User: What is the target, and where does the nanobody sit on it?

Advisor: It is a group-specific protein from Bacillales, possibly just one domain. The site is mostly helical, with exposed hydrophobic residues among many lysines and arginines. Nothing here has been assayed: all structures and binding effects are model predictions.

User: Here are the sequences, each numbered sequentially rather than by an antibody scheme.

Target: MKVESEKALRVKSLSQDILEHLMEDSTSYNHEDLKHVIEMLSRSVSDLATLYTDRECDHETALKGTISKMRISYNVLQYKETSKLVRKQDKYHPQP

Starting nanobody: QVQLVESGGGLAKPGGSLRLSCVATGTIDDFSLLGWYRQAPGKDRELVAEIFGDDFTRYADSVKGRFTISRDDAKNAVYLQMSDLKSEDTAVYYCNIKTLDDDDPGFEFIGYWGQGTRVTVSS

The predicted pose of the binder on its target:
């Protein structure tokens, strides 16, 4: 229960982070990347709706999957369209 | 802790094909982001392809239409099918798996890397 609440709060904060990022002026996005983000976010909405409609749904699994998809989406959106580099700005550790 | 073993590299001619394989110890879950990176001598490591779930994929512009990433969760494996190889594809290719750290308050990805498999494309 406590861990599920933390994941749900993280989903909410990631949604706010994505929205704030999208509201920035002068951001230009690759159309293919935007399609992937829309797909990921749409799947996230579907997962969350399942939590509401299926009492026997595994909340931990659904929330973890939602966080993963939203994290990937946010990382894609932080990448500028005009760059030739295919790089993600993310927080995972690089090669040791 | 996840350990990754790449294989399938080698020498190819321009226009040729290779299939890279990466097998992980432990279970790759549905919430992991799997990918292939490469590093040519004197250059930074760059993303080649990544896959999440069944059908979310991204590719570097330089390999689009030539390379295909896939996964087989039953075998704990991720693959890179390389076709129409070019000399600029010469690099060490690394498998990468990113998984959520349940112990991290931000629920950020932790990445695991393989040792690499060398691909050389020369005429």
């Amino acid at each position: 229960m406590k861990v599920e609440s933390e994941k749900a709060l993280r989903v909410k904060s990631l949604s706010q982070d994505i929205l704030e990022h999208l509201m920035e002026d002068s951001t230009s996005y690759n159309h293919e990347d935007l399609k992937h983000v829309i797909e990921m976010l749409s799947r996230s909405v579907s997962d969350l709706a399942t939590l509401y409609t299926d009492r026997e749904c595994d909340h931990e699994t659904a929330l973890k999957g939602t966080i993963s998809k939203m994290r990937i989406s946010y990382n894609v959106l932080q990448y500028k369209e005009t760059s030739k580099l295919v790089r993600k700005q993310d927080k995972y550790h690089p090669q040791p | 802790q996840v350990q990754l073993v790449e294989s399938g590299g080698g020498l190819a001619k321009p226009g040729g094909s290779l299939r890279l394989s990466c097998v992980a110890t432990g279970t790759i879950d549905d919430f992991s982001l799997l990918g292939w990176y490469r590093q040519a001598p004197g250059k930074d490591r760059e993303l080649v392809a990544e896959i999440f779930g069944d059908d979310f994929t991204r590719y570097a512009d330089s390999v689009k239409g030539r390379f295909t990433i896939s996964r087989d969760d039953a075998k704990n494996a991720v693959y890179l099918q390389m076709s129409d190889l070019k000399s600029e594809d010469t690099a060490v290719y690394y498998c990468n798996i990113k998984t959520l750290d349940d112990d991290d308050p931000g629920f950020e990805f932790i990445g695991y890397w393989g040792q690499g498999t060398r691909v050389t494309v020369s005429s």

Swaps are always in the nanobody. What do L33V and G111S do?

Advisor: L33 in CDR1 rests on target I72, while G111 in CDR3 grazes target Y92. Binding is predicted to be unchanged, so the start remains the current lead. Valine still reaches I72, and serine only brushes the target.

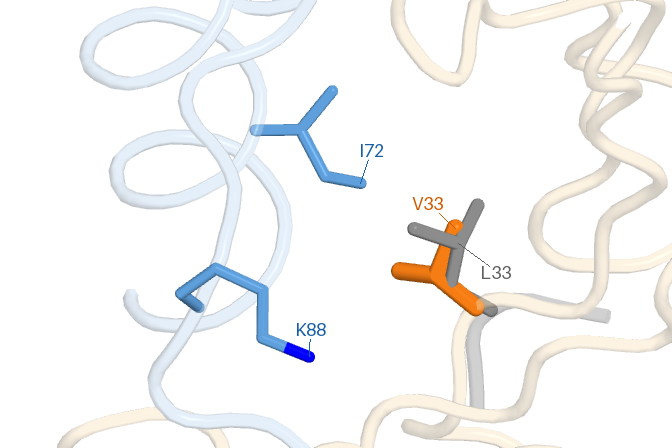
L33V near target I72 and K88, with the old side chain gray, the new orange and target residues blue. In every panel, a dashed line is a polar contact in that particular model; a bond that most other predictions lack is treated as absent in the text.

User: What about L100M and G106L in CDR3?

Advisor: L100 lies against target K64, I67 and S68; G106's backbone hydrogen-bonds to target R71. The pair is expected to enhance affinity and becomes the current lead. M100 keeps K64 and I67, while L106 gains packing and a backbone hydrogen bond with target R10. That packing may help, though neither swap is isolated.

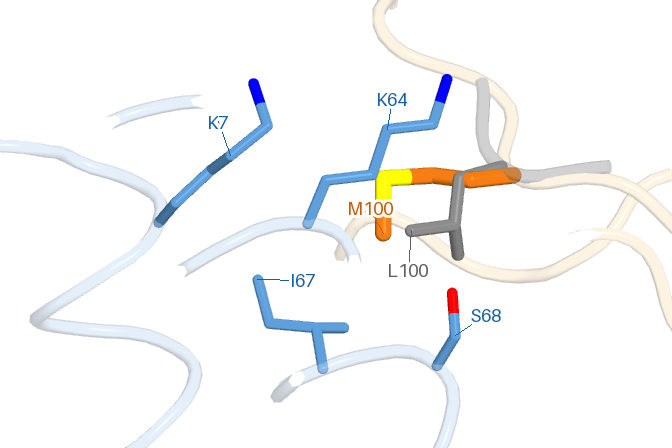
L100M with target K7, K64, I67 and S68.

User: And F52Y with F107L?

Advisor: F52 in CDR2 contacts target S68, K69 and I72; F107 in CDR3 covers target E6, K7, R10 and I67. This mutant is computed to be unfavorable. Y52 hydrogen-bonds to S68, but L107 loses E6 and R10, perhaps outweighing the gain.

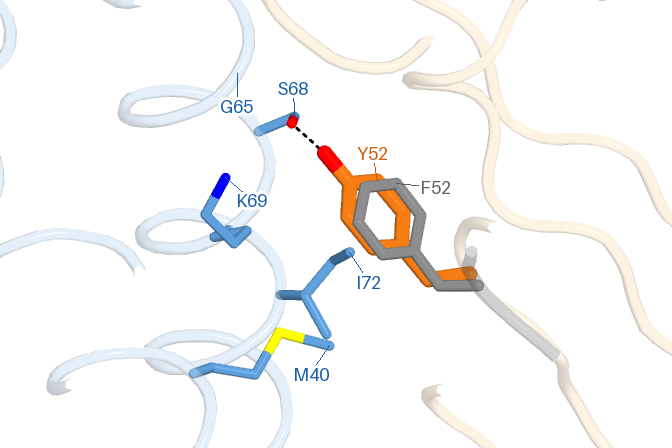
F52Y with target M40, S68, K69 and I72.

User: How about L33Y and L106Y?

Advisor: L33 touches target I72, and L106 target R10. The swaps are predicted to impair binding severely. No reliable binding arrangement emerges; either ring might be too bulky.

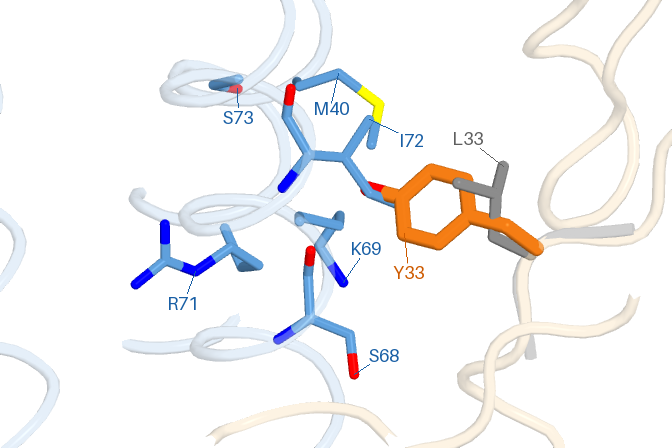
L33Y, laid onto the earlier design's pose, with target S68, R71 and I72.

User: What does F56W do?

Advisor: F56 in CDR2 sits against target H36, M40 and I72. The swap is predicted to improve binding and joins the current lead. Tryptophan keeps those neighbors, reaches target E39 and hydrogen-bonds to H36's backbone. Its broader ring and NH donor, which phenylalanine lacks, probably explain the gain.

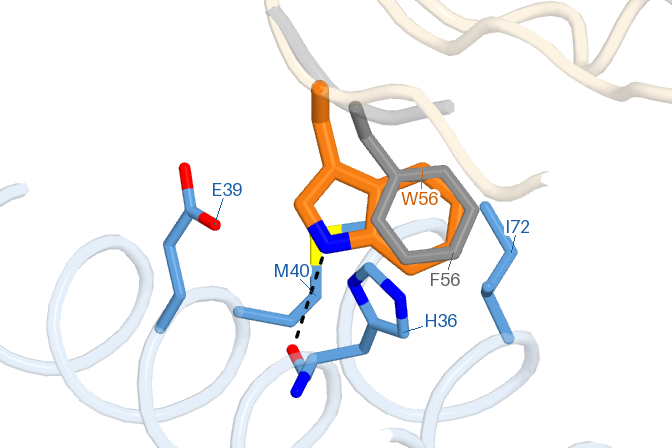
F56W with target H36, E39, M40 and I72.

User: And D55Y with D102E?

Advisor: D55 in CDR2 forms a salt bridge with target R43 but lies near the like-charged target E39. D102 in CDR3 bridges to target K64. The mutant is computed to be favorable and becomes the current lead. Y55 rests against R43, and E102 reaches both target K7 and K64. Less repulsion, longer reach or both could be responsible.

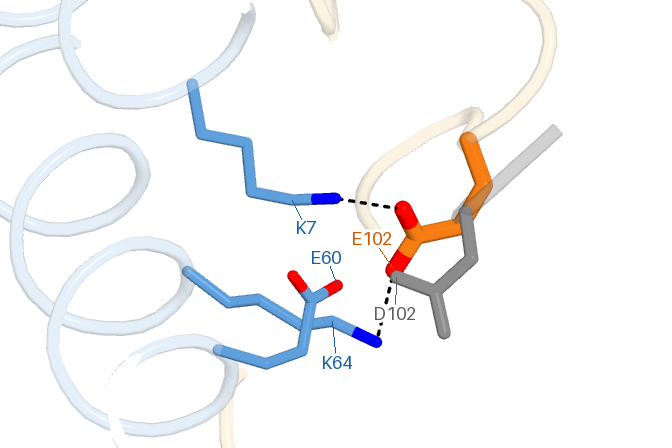
D102E with target K7, E60 and K64.

User: What about R58S and G111R?

Advisor: R58 in CDR2 pairs with target D33 and leans on target H36 and V76; G111 skims the target's D90–Y92 loop. Affinity is expected to be sharply reduced. S58 makes no lasting contact, R111 hardly any, and binder W56 loses its hydrogen bond. Removing the salt bridge may hurt, as may adding a cation to this basic surface.

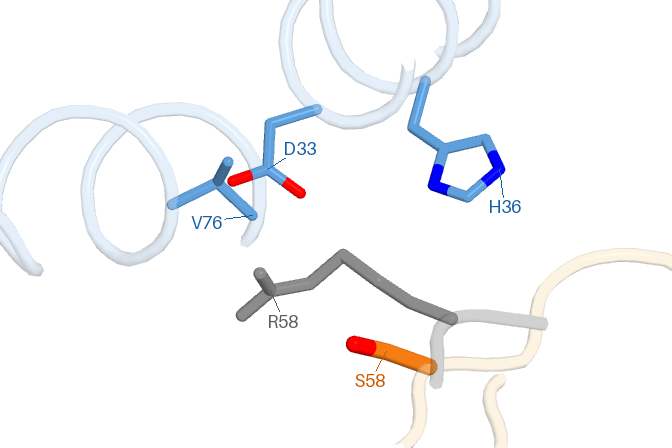
R58S with target D33, H36 and V76.

User: L33W with K98F?

Advisor: L33 meets target I72, while K98 in CDR3 just grazes target Y92. This is computed to be strongly unfavorable. W33 adds target R71, and F98 finds no stable partner. Binder W56 loses its hydrogen bond and binder F109 leaves I72, suggesting that the bulk displaces neighbors.

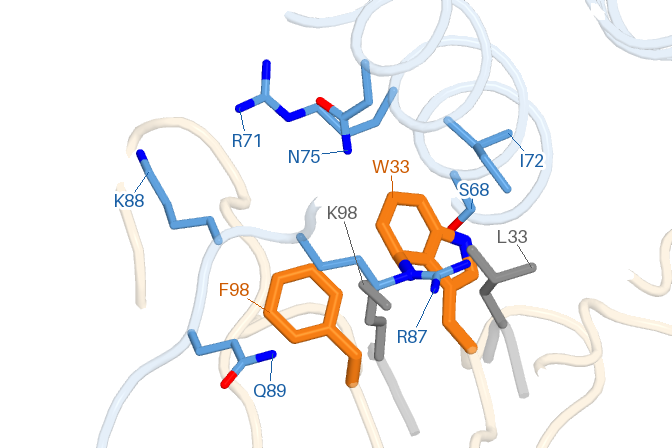
L33W and K98F with target R71, I72 and K88.

User: And L33W with Y55H?

Advisor: The old residues touch target I72 and R43, respectively. The mutant is predicted to impair binding greatly. H55 hydrogen-bonds to target E39 and R43, but binder W56 and F109 suffer the same losses as before, pointing to the shared W33.

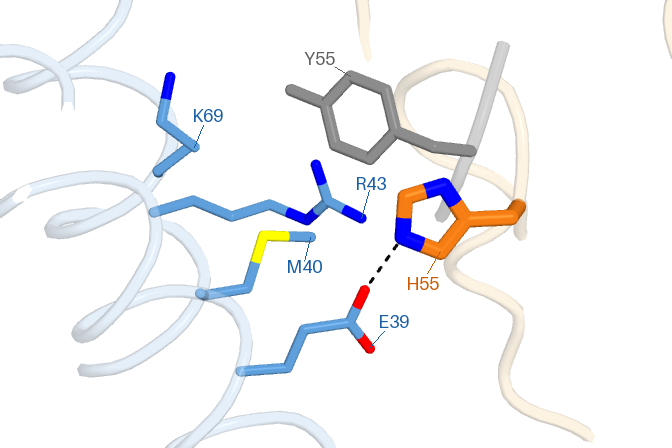
Y55H with target E39, M40, R43 and K69.

User: What about L33V and F52Y?

Advisor: L33 contacts target I72; F52 now contacts target M40, S68, K69 and I72. Affinity is expected to stay similar, so the current lead stands. Both replacements keep those contacts. Tyrosine seems tolerated, which casts suspicion on F107L in the earlier pairing.

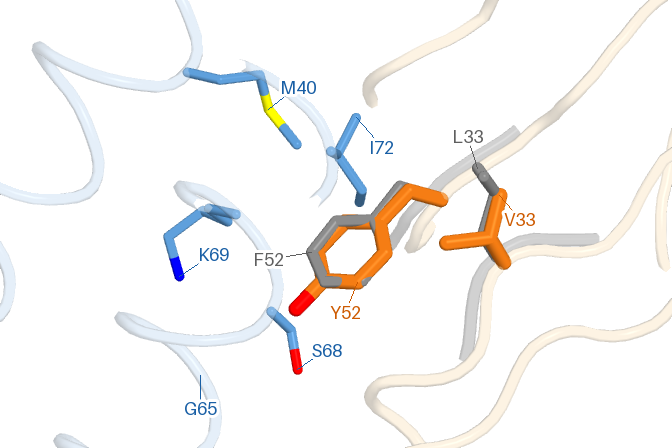
F52Y and L33V with target M40, S68, K69 and I72.

User: M100E with E108D?

Advisor: M100 lies on target K64 and I67, and E108 in CDR3 forms salt bridges with target R10 and R71. The pair is computed to be highly unfavorable. The complex cannot be modelled with confidence. A charge beside I67 could be costly, and aspartate may be too short to span both arginines.

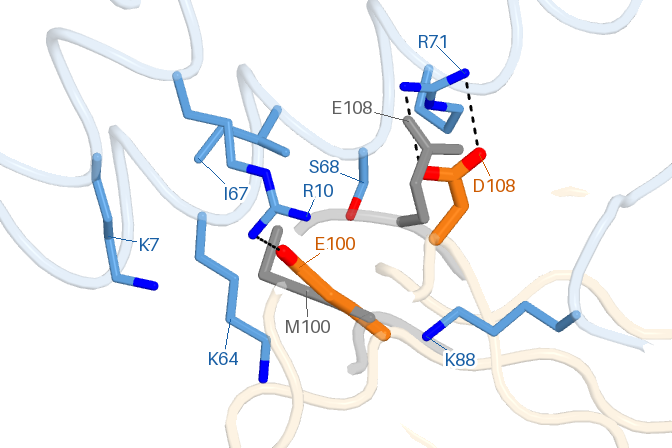
E108D and M100E with target R10, K64, I67 and R71.

User: What does E102K do?

Advisor: E102 bridges target K7 and K64. Reversing its charge is expected to reduce affinity. K102 holds no contact, probably because both lysines repel it.

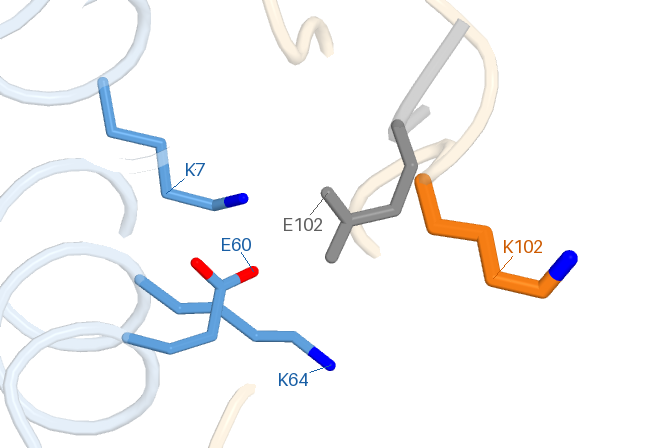
E102K with target K7, E60 and K64.

User: How about L33S and G111D?

Advisor: L33 rests on target I72, and G111 brushes the target's D90–Y92 loop. The mutant is computed to be neutral and is not kept. S33 scarcely reaches I72, and D111 has no lasting partner. Binder W56 loses its hydrogen bond, but new packing elsewhere, including binder Y55 on target M40, may compensate.

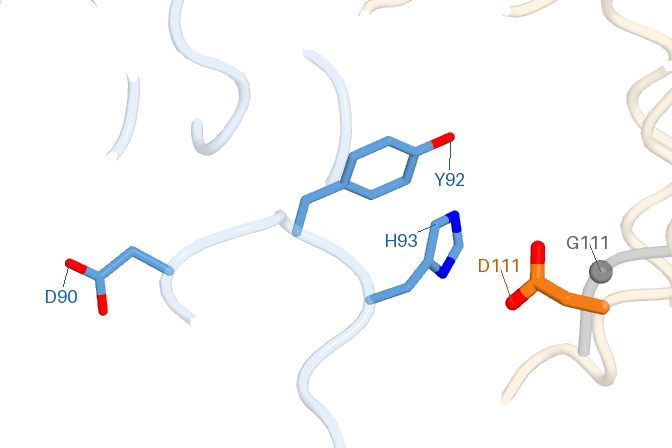
G111D with target D90, Y92 and H93.

User: And F107A with E108G?

Advisor: F107 covers target E6, K7, R10 and I67, while E108 pairs with target R10 and R71. These swaps are expected to reduce affinity drastically. No dependable pose is found, plausibly because ring packing and salt bridges disappear together.

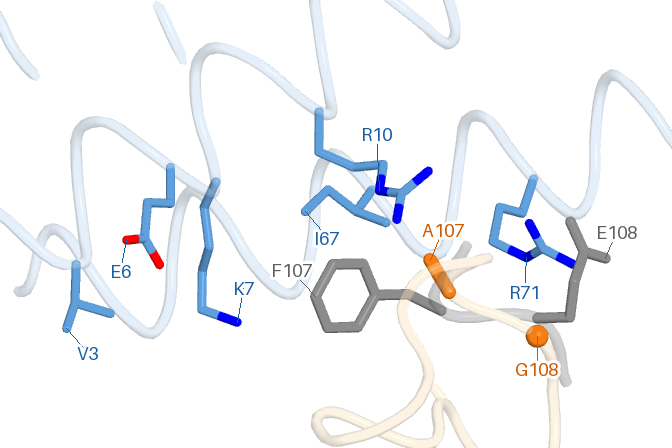
F107A and E108G with target E6, K7, R10, I67 and R71.

User: F31W with F109I?

Advisor: F31 in CDR1 lies over target T61, K64 and G65; F109 in CDR3 contacts target S68, R71, I72 and Y92. Binding is predicted to be badly impaired. The nanobody's placement becomes uncertain, so no contacts explain it, though either site may need phenylalanine's shape.

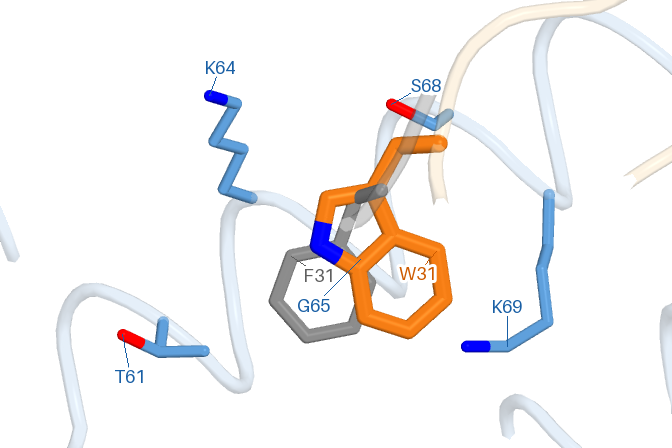
F31W with target T61, K64 and G65.

User: What about D104G and F109Y?

Advisor: D104 in CDR3 pairs with target K91, and F109 nestles among target S68, R71, I72 and Y92. This mutant is computed to be very unfavorable. No trustworthy complex results. The lost charge, a looser loop or a poorly accommodated hydroxyl could each contribute.

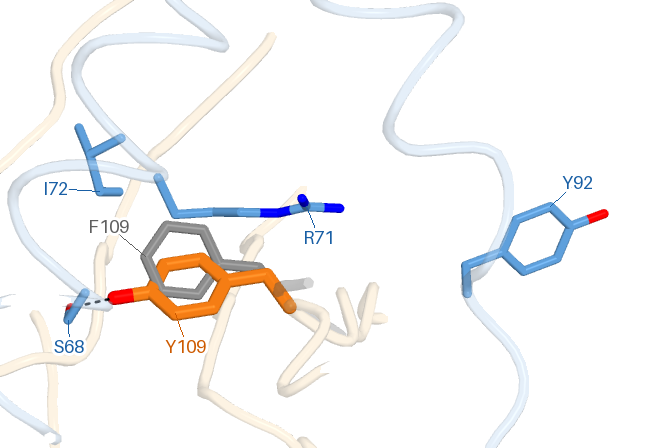
F109Y with target S68, R71, I72 and Y92.

User: And Y55G with L106V?

Advisor: Y55 leans on target R43; L106 has packing and a backbone hydrogen bond with target R10. The pair is predicted to impair binding heavily. The nanobody docks differently, and neither new residue holds a contact, suggesting that one or both larger side chains help anchor it.

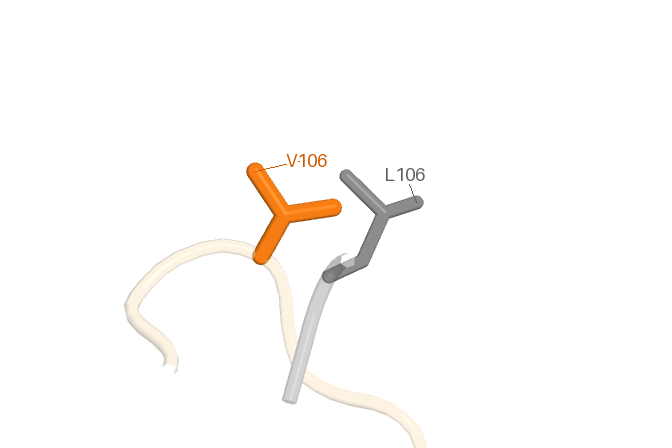
L106V, with the old binder laid onto the new pose and no target residue close enough to draw.

User: Which design is best overall?

Advisor: The current lead, carrying D55Y, F56W, L100M, D102E and G106L. It is predicted to bind far better than the start, with a confidently modelled interface.

Final nanobody: QVQLVESGGGLAKPGGSLRLSCVATGTIDDFSLLGWYRQAPGKDRELVAEIFGDYWTRYADSVKGRFTISRDDAKNAVYLQMSDLKSEDTAVYYCNIKTMDEDDPLFEFIGYWGQGTRVTVSS

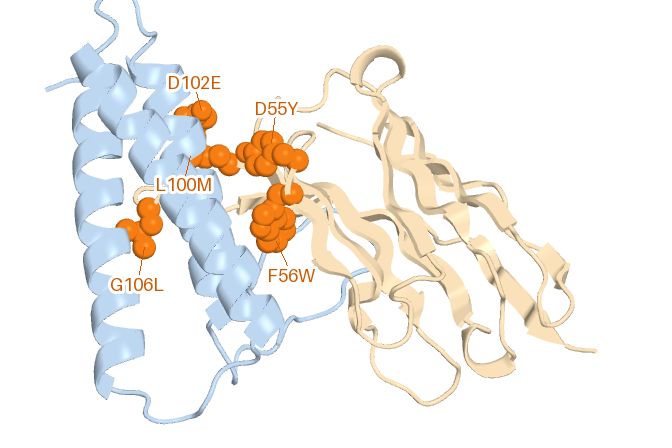
The final complex, with the target pale blue, the binder pale orange and changed side chains as orange spheres.

User: So what does this target want from a binder?

Advisor: The predictions favor aromatic and hydrophobic packing on the helices, supported by complementary charges. The clearest single-swap evidence is for binder W56 against target H36 and M40, and an acid at binder 102 between target K7 and K64.

Paired swaps, with less certainty, support the binder's phenylalanines at 31, 107 and 109, either phenylalanine or tyrosine at 52, and M100 on target I67. They also favor binder Y55 and L106 against target R43 and R10, and three charge matches: binder R58 with target D33, binder D104 with target K91, and binder E108 with target R10 and R71.

Binder position 33 appears to accept leucine or something smaller. Avoid large rings there, a positive charge at 102, and trimming the CDR3 side chains that hold the target's arginines.